# Varying a nanobody against the thiamine biosynthesis protein ThiS

The starting design was a nanobody (VHH) of 118 residues, modelled against ThiS from Desulfobacterales. Every structure here, and every gain, loss or lack of change, was estimated by computation rather than measured.

Target sequence: MIIQFNGLEETIPRGLTISQLIEFFKEGDPHVIVEQNHRYIYPKDYDKCMVMENDKIEFINPDLGG

Starting nanobody: QVQLQESGGGLVQPGGSLRLSCAASGSISSIGLIGWYRQVPGKERELVATISRSGKTFFADSARGRFTISRGNAKNTVYLQMNNLKPEDTAVYYCWSMSRSSSITTTWGQGTQVTVSS

A model of the two together, with the target as the first chain:
Amino acid sequence: MIIQFNGLEETIPRGLTISQLIEFFKEGDPHVIVEQNHRYIYPKDYDKCMVMENDKIEFINPDLGG
Amino acid sequence: QVQLQESGGGLVQPGGSLRLSCAASGSISSIGLIGWYRQVPGKERELVATISRSGKTFFADSARGRFTISRGNAKNTVYLQMNNLKPEDTAVYYCWSMSRSSSITTTWGQGTQVTVSS
Repeated sequence: MIIQFNGLEETIPRGLTISQLIEFFKEGDPHVIVEQNHRYIYPKDYDKCMVMENDKIEFINPDLGG
Repeated sequence: QVQLQESGGGLVQPGGSLRLSCAASGSISSIGLIGWYRQVPGKERELVATISRSGKTFFADSARGRFTISRGNAKNTVYLQMNNLKPEDTAVYYCWSMSRSSSITTTWGQGTQVTVSS
């Protein structure tokens, strides 16, 4: 299936959650901020939030100093 | 590139167990997720289980509680232990990996048949 990840088109298989993408892209970084279709996803929901066809997903690193 | 080779499929009675193996080779350091999908004829492939580089596991609802996934890093092999098998678990099981370099790359194995029948 096709998604947009940080503005770029990517092809991934179905059935993955936001938690799995964080593990894949950020090695489970607990400080990443996630938006799905312009909605903030809270960390408690990562394991339950499925990635769907044509989703727009943004992983945002908070910059604390720089 | 990554190459994946499955083994361990076969015929088993309901309630039985099978252990599937997936040997990964090639550019395996780029693999961020690896695991198993399965396909019943006439249906799309569905996720069964994944394990991340850090060892975190994920399971589809149909597999949770009955299957376990593990990684033998010394042999670059991923195992799917399937217990309490049911006829609805009958499918072709595909080892699968997701790697990152400049973009996401997905690799699929050839598939191994699992048949659960009395």

Numbering runs sequentially along each chain and follows no antibody scheme. The nanobody sat across a target strand (Glu10 to Ile12), the following loop (Pro13 to Leu16) and a helix (Ser19 to Phe25). Its CDR2 faced Ser19, Gln20 and Glu23, while CDR1 touched Gln20 and Phe24. CDR3 covered the hydrophobic patch of Ile12, Leu16, Phe24 and Phe25. In the framework, Tyr37 and Trp108 rested on the target's Pro13, and Glu44 formed a salt bridge with its Arg14.

Each variant was built on the best design so far and compared with it. Mutated positions always belong to the nanobody, and their contact partners to the target.

## 1. Positions 56 and 98

The first variant changed lysine 56 to histidine and methionine 98 to valine. Lys56 had hydrogen-bonded to Ser19 and touched Glu23; Met98 had lain against Ile12, Leu16 and Phe24.

The variant ranked far lower, with no reliable placement on the target. Short, branched valine may fill the hydrophobic patch poorly, although the histidine could also be responsible.

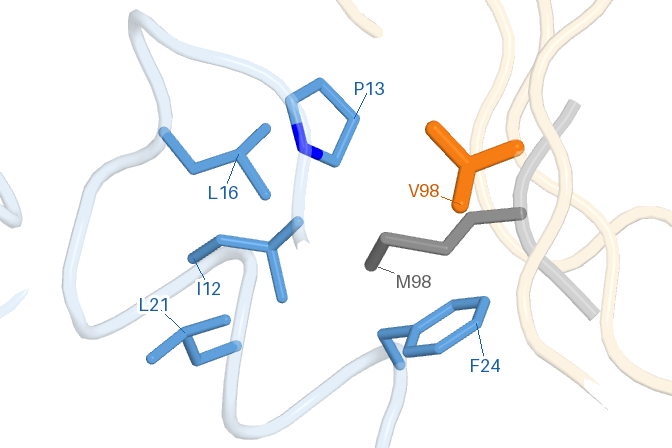
Methionine 98 to valine beside Ile12, Leu16 and Phe24, with the old side chain gray, the new one orange and target residues blue. Dashes in these pictures mark polar contacts in a single prediction; only those that persist from model to model count as bonds in the text.

## 2. Positions 50, 52, 54 and 58

In CDR2, threonine 50 went to valine, serine 52 to threonine, serine 54 to alanine and phenylalanine 58 to glycine. Thr50 had hydrogen-bonded to Gln20 and both serines to Glu23, while Phe58 covered Ser19, Gln20 and Glu23.

The set was predicted to be tolerated, ranking about level, and was not kept. Val50 and Thr52 touched their partners without hydrogen bonds, and Ala54 and Gly58 only grazed the helix. A new salt bridge from Lys56 to Glu23 may have offset these losses.

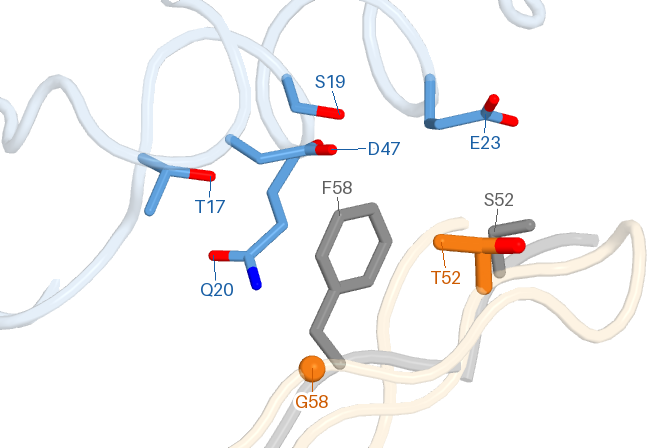
Phenylalanine 58 to glycine and serine 52 to threonine, near Ser19, Gln20 and Glu23.

## 3. Positions 33, 50 and 98

Here leucine 33 was changed to tyrosine, threonine 50 to isoleucine and methionine 98 to phenylalanine. Leu33 had touched Gln20 and Phe24, sharing the first with Thr50 and the second with Met98.

The design came out far behind in the prediction and had no dependable pose. Larger side chains converging on the same helix may have crowded it.

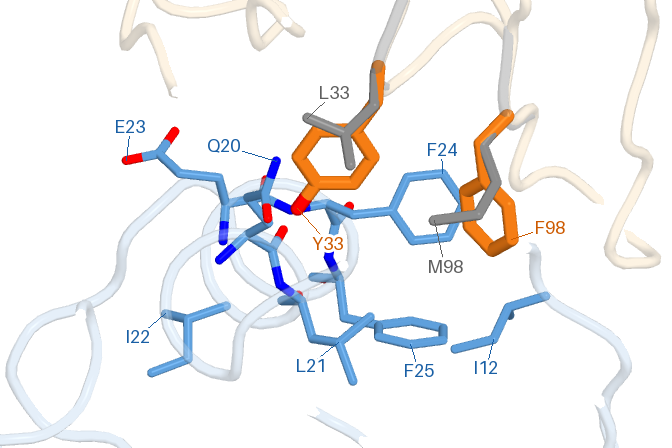
Methionine 98 to phenylalanine and leucine 33 to tyrosine, laid onto the earlier pose near Gln20 and Phe24.

## 4. Positions 33, 56 and 98

This variant combined leucine 33 to phenylalanine, lysine 56 to glutamate and methionine 98 to phenylalanine. It replaced aliphatic contacts with Phe24 and the positive charge beside Glu23.

These mutations were predicted to be severely damaging, leaving the binding position uncertain. The rings may have been too bulky, and Glu56 could repel Glu23.

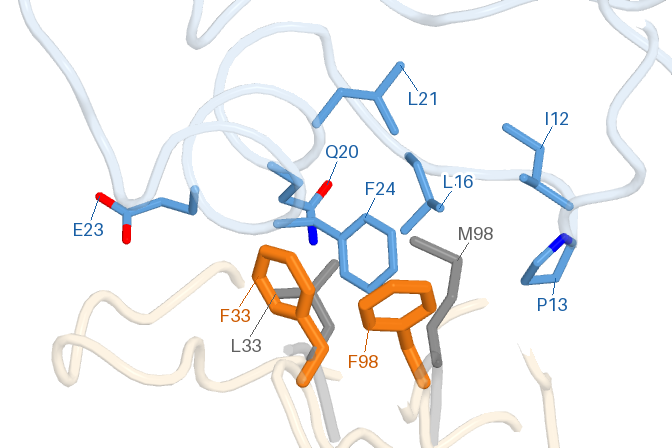
Methionine 98 and leucine 33 each changed to phenylalanine, laid onto the earlier pose near Leu16 and Phe24.

## 5. Positions 52 and 104

The mutations were serine 52 to alanine and isoleucine 104 to proline. Ser52 had hydrogen-bonded to Glu23. Ile104 had touched Glu10, Ile12, Phe24 and Phe25, with a backbone hydrogen bond to Glu10.

The modelled interface improved, and this became the best design so far. Ala52 still touched Glu23. Pro104, which has no backbone NH, lost the bond to Glu10 and the Ile12 contact, but neighboring Ser103 gained a hydrogen bond to Glu10. Proline may have steadied the loop; the contacts alone do not explain the gain.

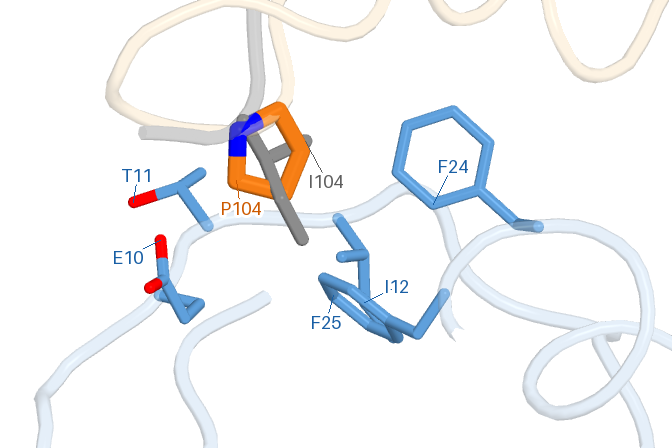
Isoleucine 104 to proline among Glu10, Ile12, Phe24 and Phe25.

## 6. Positions 98 and 103

Next came methionine 98 to aspartate and serine 103 to asparagine, altering the residue on the hydrophobic patch and the new partner of Glu10.

The pair was expected to hurt badly, and no convincing complex emerged. Burying a charge against Ile12, Leu16 and Phe24 is the likeliest cause, since aspartate would lose water without gaining a polar partner.

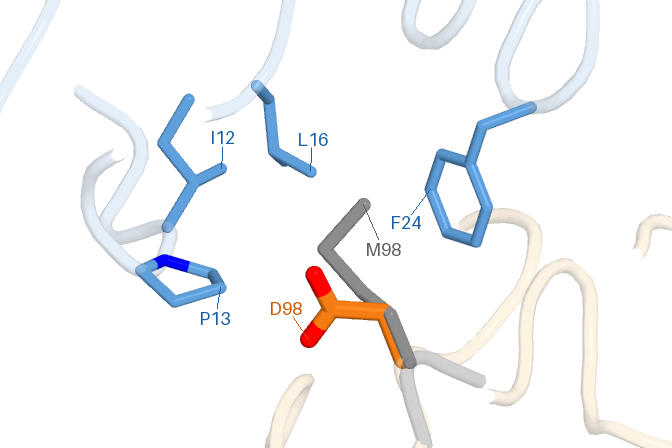
Methionine 98 to aspartate, laid onto the earlier pose beside Ile12, Leu16 and Phe24.

## 7. Positions 101 to 104

In CDR3, serine 101 went to glycine, serine 102 to arginine, serine 103 to tyrosine and proline 104 to valine. The first two had no lasting target contact, Ser103 had bonded to Glu10, and Pro104 had touched Glu10, Phe24 and Phe25.

The variant came out ahead in the prediction and was carried forward. Val104 restored the backbone hydrogen bond to Glu10 while staying against both phenylalanines. Tyr103 only brushed Glu10, and Gly101 and Arg102 made no steady contact. The restored bond plausibly helped, though loop shape may also have mattered.

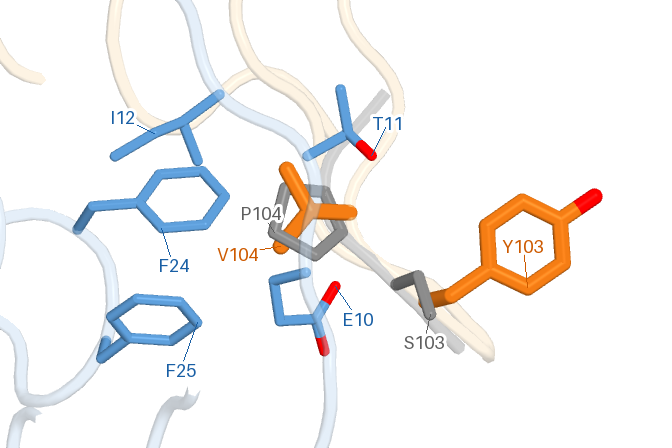
Proline 104 to valine and serine 103 to tyrosine, near Glu10, Phe24 and Phe25.

## 8. Positions 33, 50, 103 and 104

This variant carried leucine 33 to asparagine, threonine 50 to alanine, tyrosine 103 to phenylalanine and valine 104 to threonine. Leu33 and Val104 had both contacted Phe24, Thr50 had bonded to Gln20, and Tyr103 had skimmed Glu10.

It ranked much lower and could not be placed with confidence. Polar groups beside Phe24 and removal of the Thr50 hydroxyl are both possible causes.

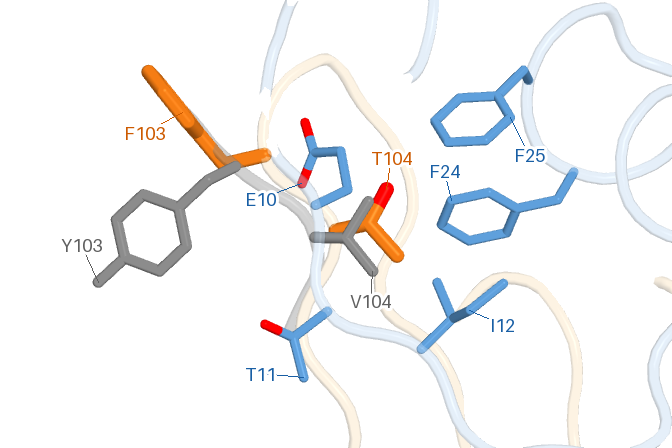
Valine 104 to threonine and tyrosine 103 to phenylalanine, laid onto the earlier pose near Glu10, Phe24 and Phe25.

## 9. Positions 50, 100 and 104

Threonine 50 was changed to serine, arginine 100 to glycine and valine 104 to leucine. Thr50 had bonded to Gln20, while Arg100 and Val104 had leaned on Phe24.

The modelled interface deteriorated sharply. Ser50 kept its hydrogen bond and Leu104 added Ile12, but Gly100 scarcely reached Phe24, and Leu33 lost contact with it. Uncovering that ring may have been costly.

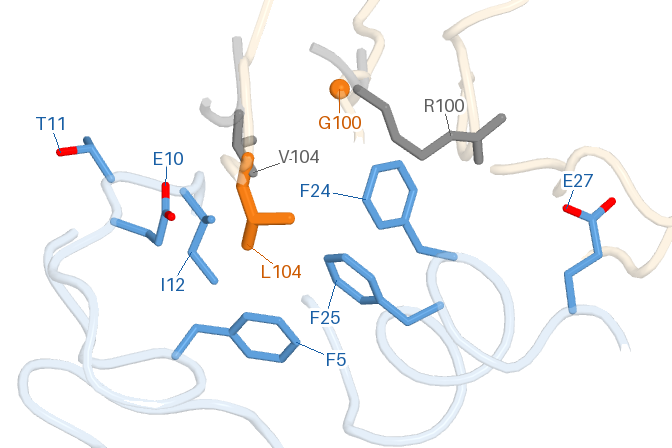
Valine 104 to leucine and arginine 100 to glycine, near Ile12, Phe24 and Phe25.

## 10. Positions 56 and 58

The mutations were lysine 56 to histidine and phenylalanine 58 to valine. Both residues had touched Glu23, and Phe58 also Ser19 and Gln20.

The variant fell far behind in the prediction. His56 stayed against Glu23, but Val58 reached only Gln20. Glycine at 58 had been tolerated when Lys56 formed a salt bridge, so losing ring and charge together may be the problem.

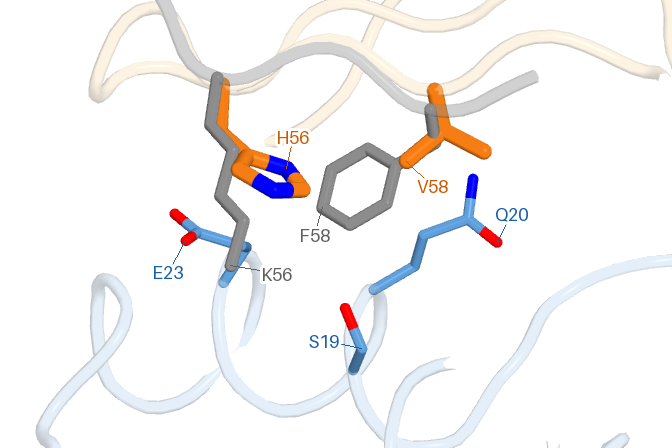
Phenylalanine 58 to valine and lysine 56 to histidine, beside Ser19, Gln20 and Glu23.

## 11. Positions 52, 103 and 104

Three positions returned to their starting residues: alanine 52 to serine, tyrosine 103 to serine and valine 104 to isoleucine. Ala52 had touched Glu23, Tyr103 had grazed Glu10, and Val104 had met Glu10 and both phenylalanines.

The result ranked lower. Yet Ser52 regained its hydrogen bond to Glu23 and Ile104 its contact with Ile12, so the contacts do not account for the decline.

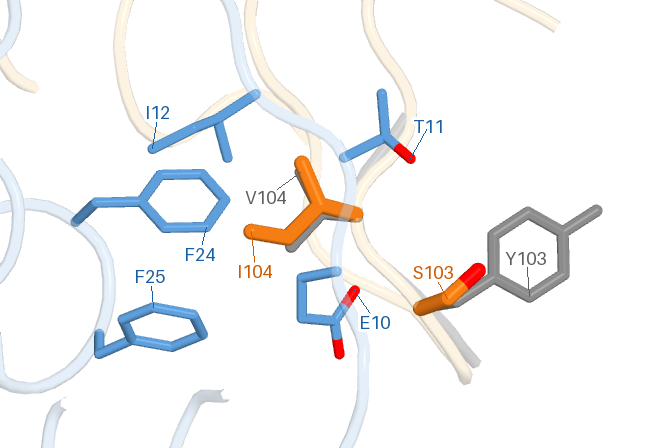
Valine 104 to isoleucine and tyrosine 103 to serine, near Glu10, Ile12 and Phe25.

## 12. Positions 52, 58, 99 and 104

Alanine 52 went to arginine, phenylalanine 58 to tyrosine, serine 99 to methionine and valine 104 to histidine. The first two had contacted Glu23, Ser99 had brushed Phe24, and Val104 had sat against Phe24 and Phe25.

The combination was predicted to be very damaging, with no trustworthy pose. Every replacement was larger, suggesting crowding, and polar histidine may suit the aromatic patch poorly.

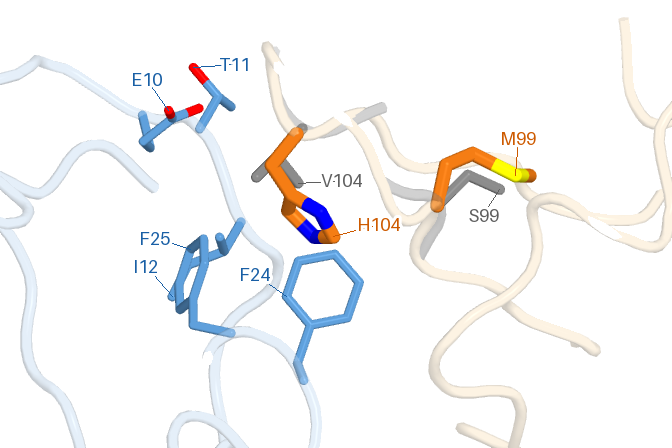
Valine 104 to histidine and serine 99 to methionine, laid onto the earlier pose near Phe24 and Phe25.

## 13. Positions 32, 50, 54 and 100

This variant introduced glycine 32 to glutamine, threonine 50 to tyrosine, serine 54 to proline and arginine 100 to leucine. Gly32 had grazed Phe24 and Arg100 had rested on it; Thr50 and Ser54 had bonded to Gln20 and Glu23, respectively.

It ranked far lower, and its placement was unresolved. Tyrosine may not fit beside Gln20, and proline could distort CDR2, but no mutation can be singled out.

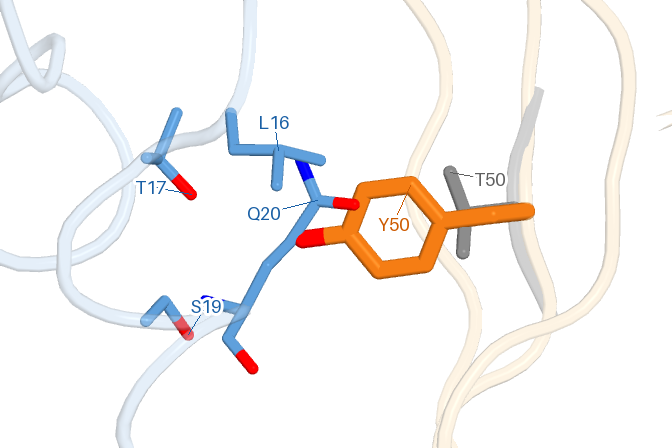
Threonine 50 to tyrosine, laid onto the earlier pose near Leu16, Ser19 and Gln20.

## 14. Positions 52, 58 and 104

The mutations were alanine 52 to proline, phenylalanine 58 to tyrosine and valine 104 to leucine. Ala52 and Phe58 had lain along the helix, and Val104 had bonded to Glu10.

The modelled interface deteriorated greatly. Pro52 still touched Glu23, but Tyr58 kept only Gln20, and Leu104 gained Ile12 while losing Glu10. Looser contact with both helix and strand may explain the drop.

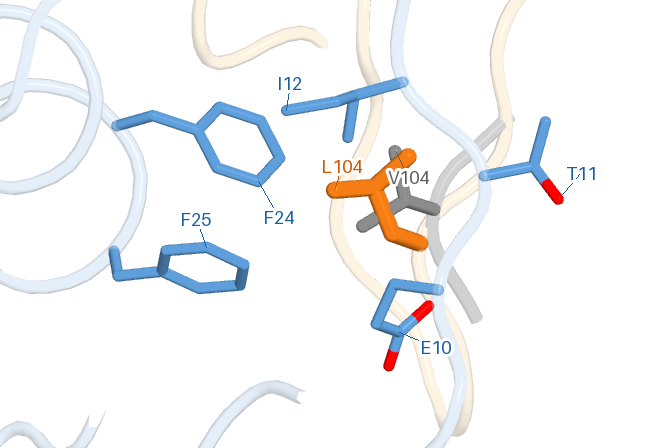
Valine 104 to leucine among Glu10, Ile12, Phe24 and Phe25.

## 15. Positions 99 and 106

Serine 99 was changed to asparagine and threonine 106 to arginine. Both had been peripheral, Ser99 near Phe24 and Thr106 near Thr11 and Pro13.

The pair was expected to hurt considerably. Asn99 remained peripheral, Arg106 bonded to the Thr11 backbone, and Lys56 gained bonds to Ser19 and Asp47. However, Val104 lost its backbone bond to Glu10 and Phe58 left Glu23, suggesting that the new contacts came with an unfavorable shift.

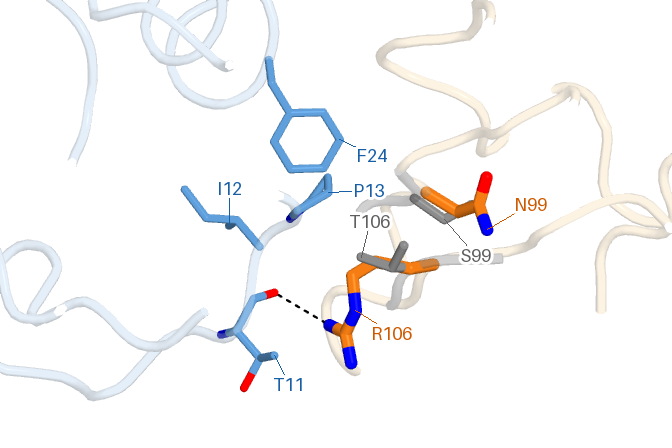
Threonine 106 to arginine and serine 99 to asparagine, near Thr11, Pro13 and Phe24.

## 16. Positions 28, 96 and 100

Isoleucine 28 went to threonine, tryptophan 96 to tyrosine and arginine 100 to leucine. Ile28 had no steady target contact, Trp96 had touched Pro13 and Leu16, and Arg100 had rested on Phe24.

The set was predicted to be advantageous and was kept. Leu100 contacted both Phe24 and Phe25, Tyr96 retained only Pro13, and Thr106 settled against Pro13. Thr28 made no lasting contact. Leucine suits an aromatic surface and may have helped, though it did not rescue variant 13.

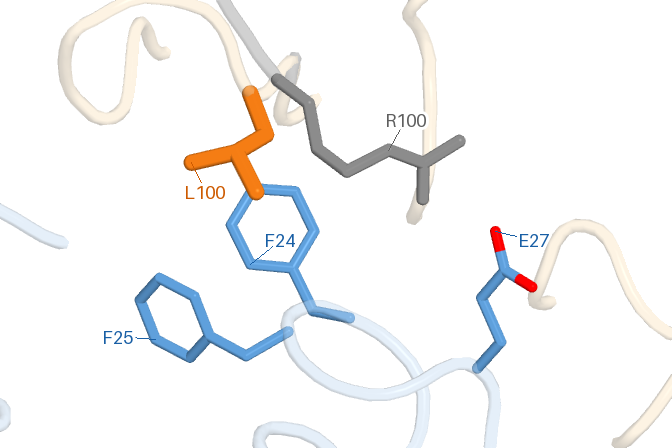
Arginine 100 to leucine beside Phe24 and Phe25.

## What the predictions favor on this target

Variant 16 was the best overall, ranking far above the start, with a moderately confident predicted interface. It differed from the start by Thr28, Ala52, Tyr96, Leu100, Gly101, Arg102, Tyr103 and Val104.

Final nanobody: QVQLQESGGGLVQPGGSLRLSCAASGSTSSIGLIGWYRQVPGKERELVATIARSGKTFFADSARGRFTISRGNAKNTVYLQMNNLKPEDTAVYYCYSMSLGRYVTTTWGQGTQVTVSS

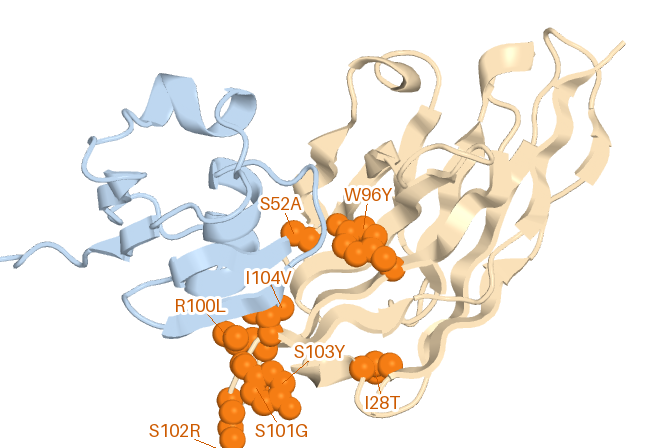
The final complex, with the target pale blue, the nanobody pale orange and side chains that differ from the start as orange spheres.

Mutations always came in groups, so preferences at single positions are inferences. The predictions favor aliphatic cover over the target's Ile12, Leu16, Phe24 and Phe25, supplied by the nanobody's Leu33, Met98, Leu100 and Val104, with the last also making a backbone hydrogen bond to Glu10. Every variant replacing Leu33 or Met98 lost a reliable pose.

Along the target helix, they favor small residues at nanobody positions 50, 52 and 54, alongside Lys56 and Phe58; individual hydrogen bonds there appeared dispensable. The target's Pro13 was cradled by the aromatic Tyr37, Tyr96 and Trp108, and its Arg14 paired with Glu44, although the framework contacts were never varied.

The predictions argue against polar or charged groups buried in the hydrophobic patch, added bulk at positions 33, 50 and 98, and giving up Lys56 and Phe58 together.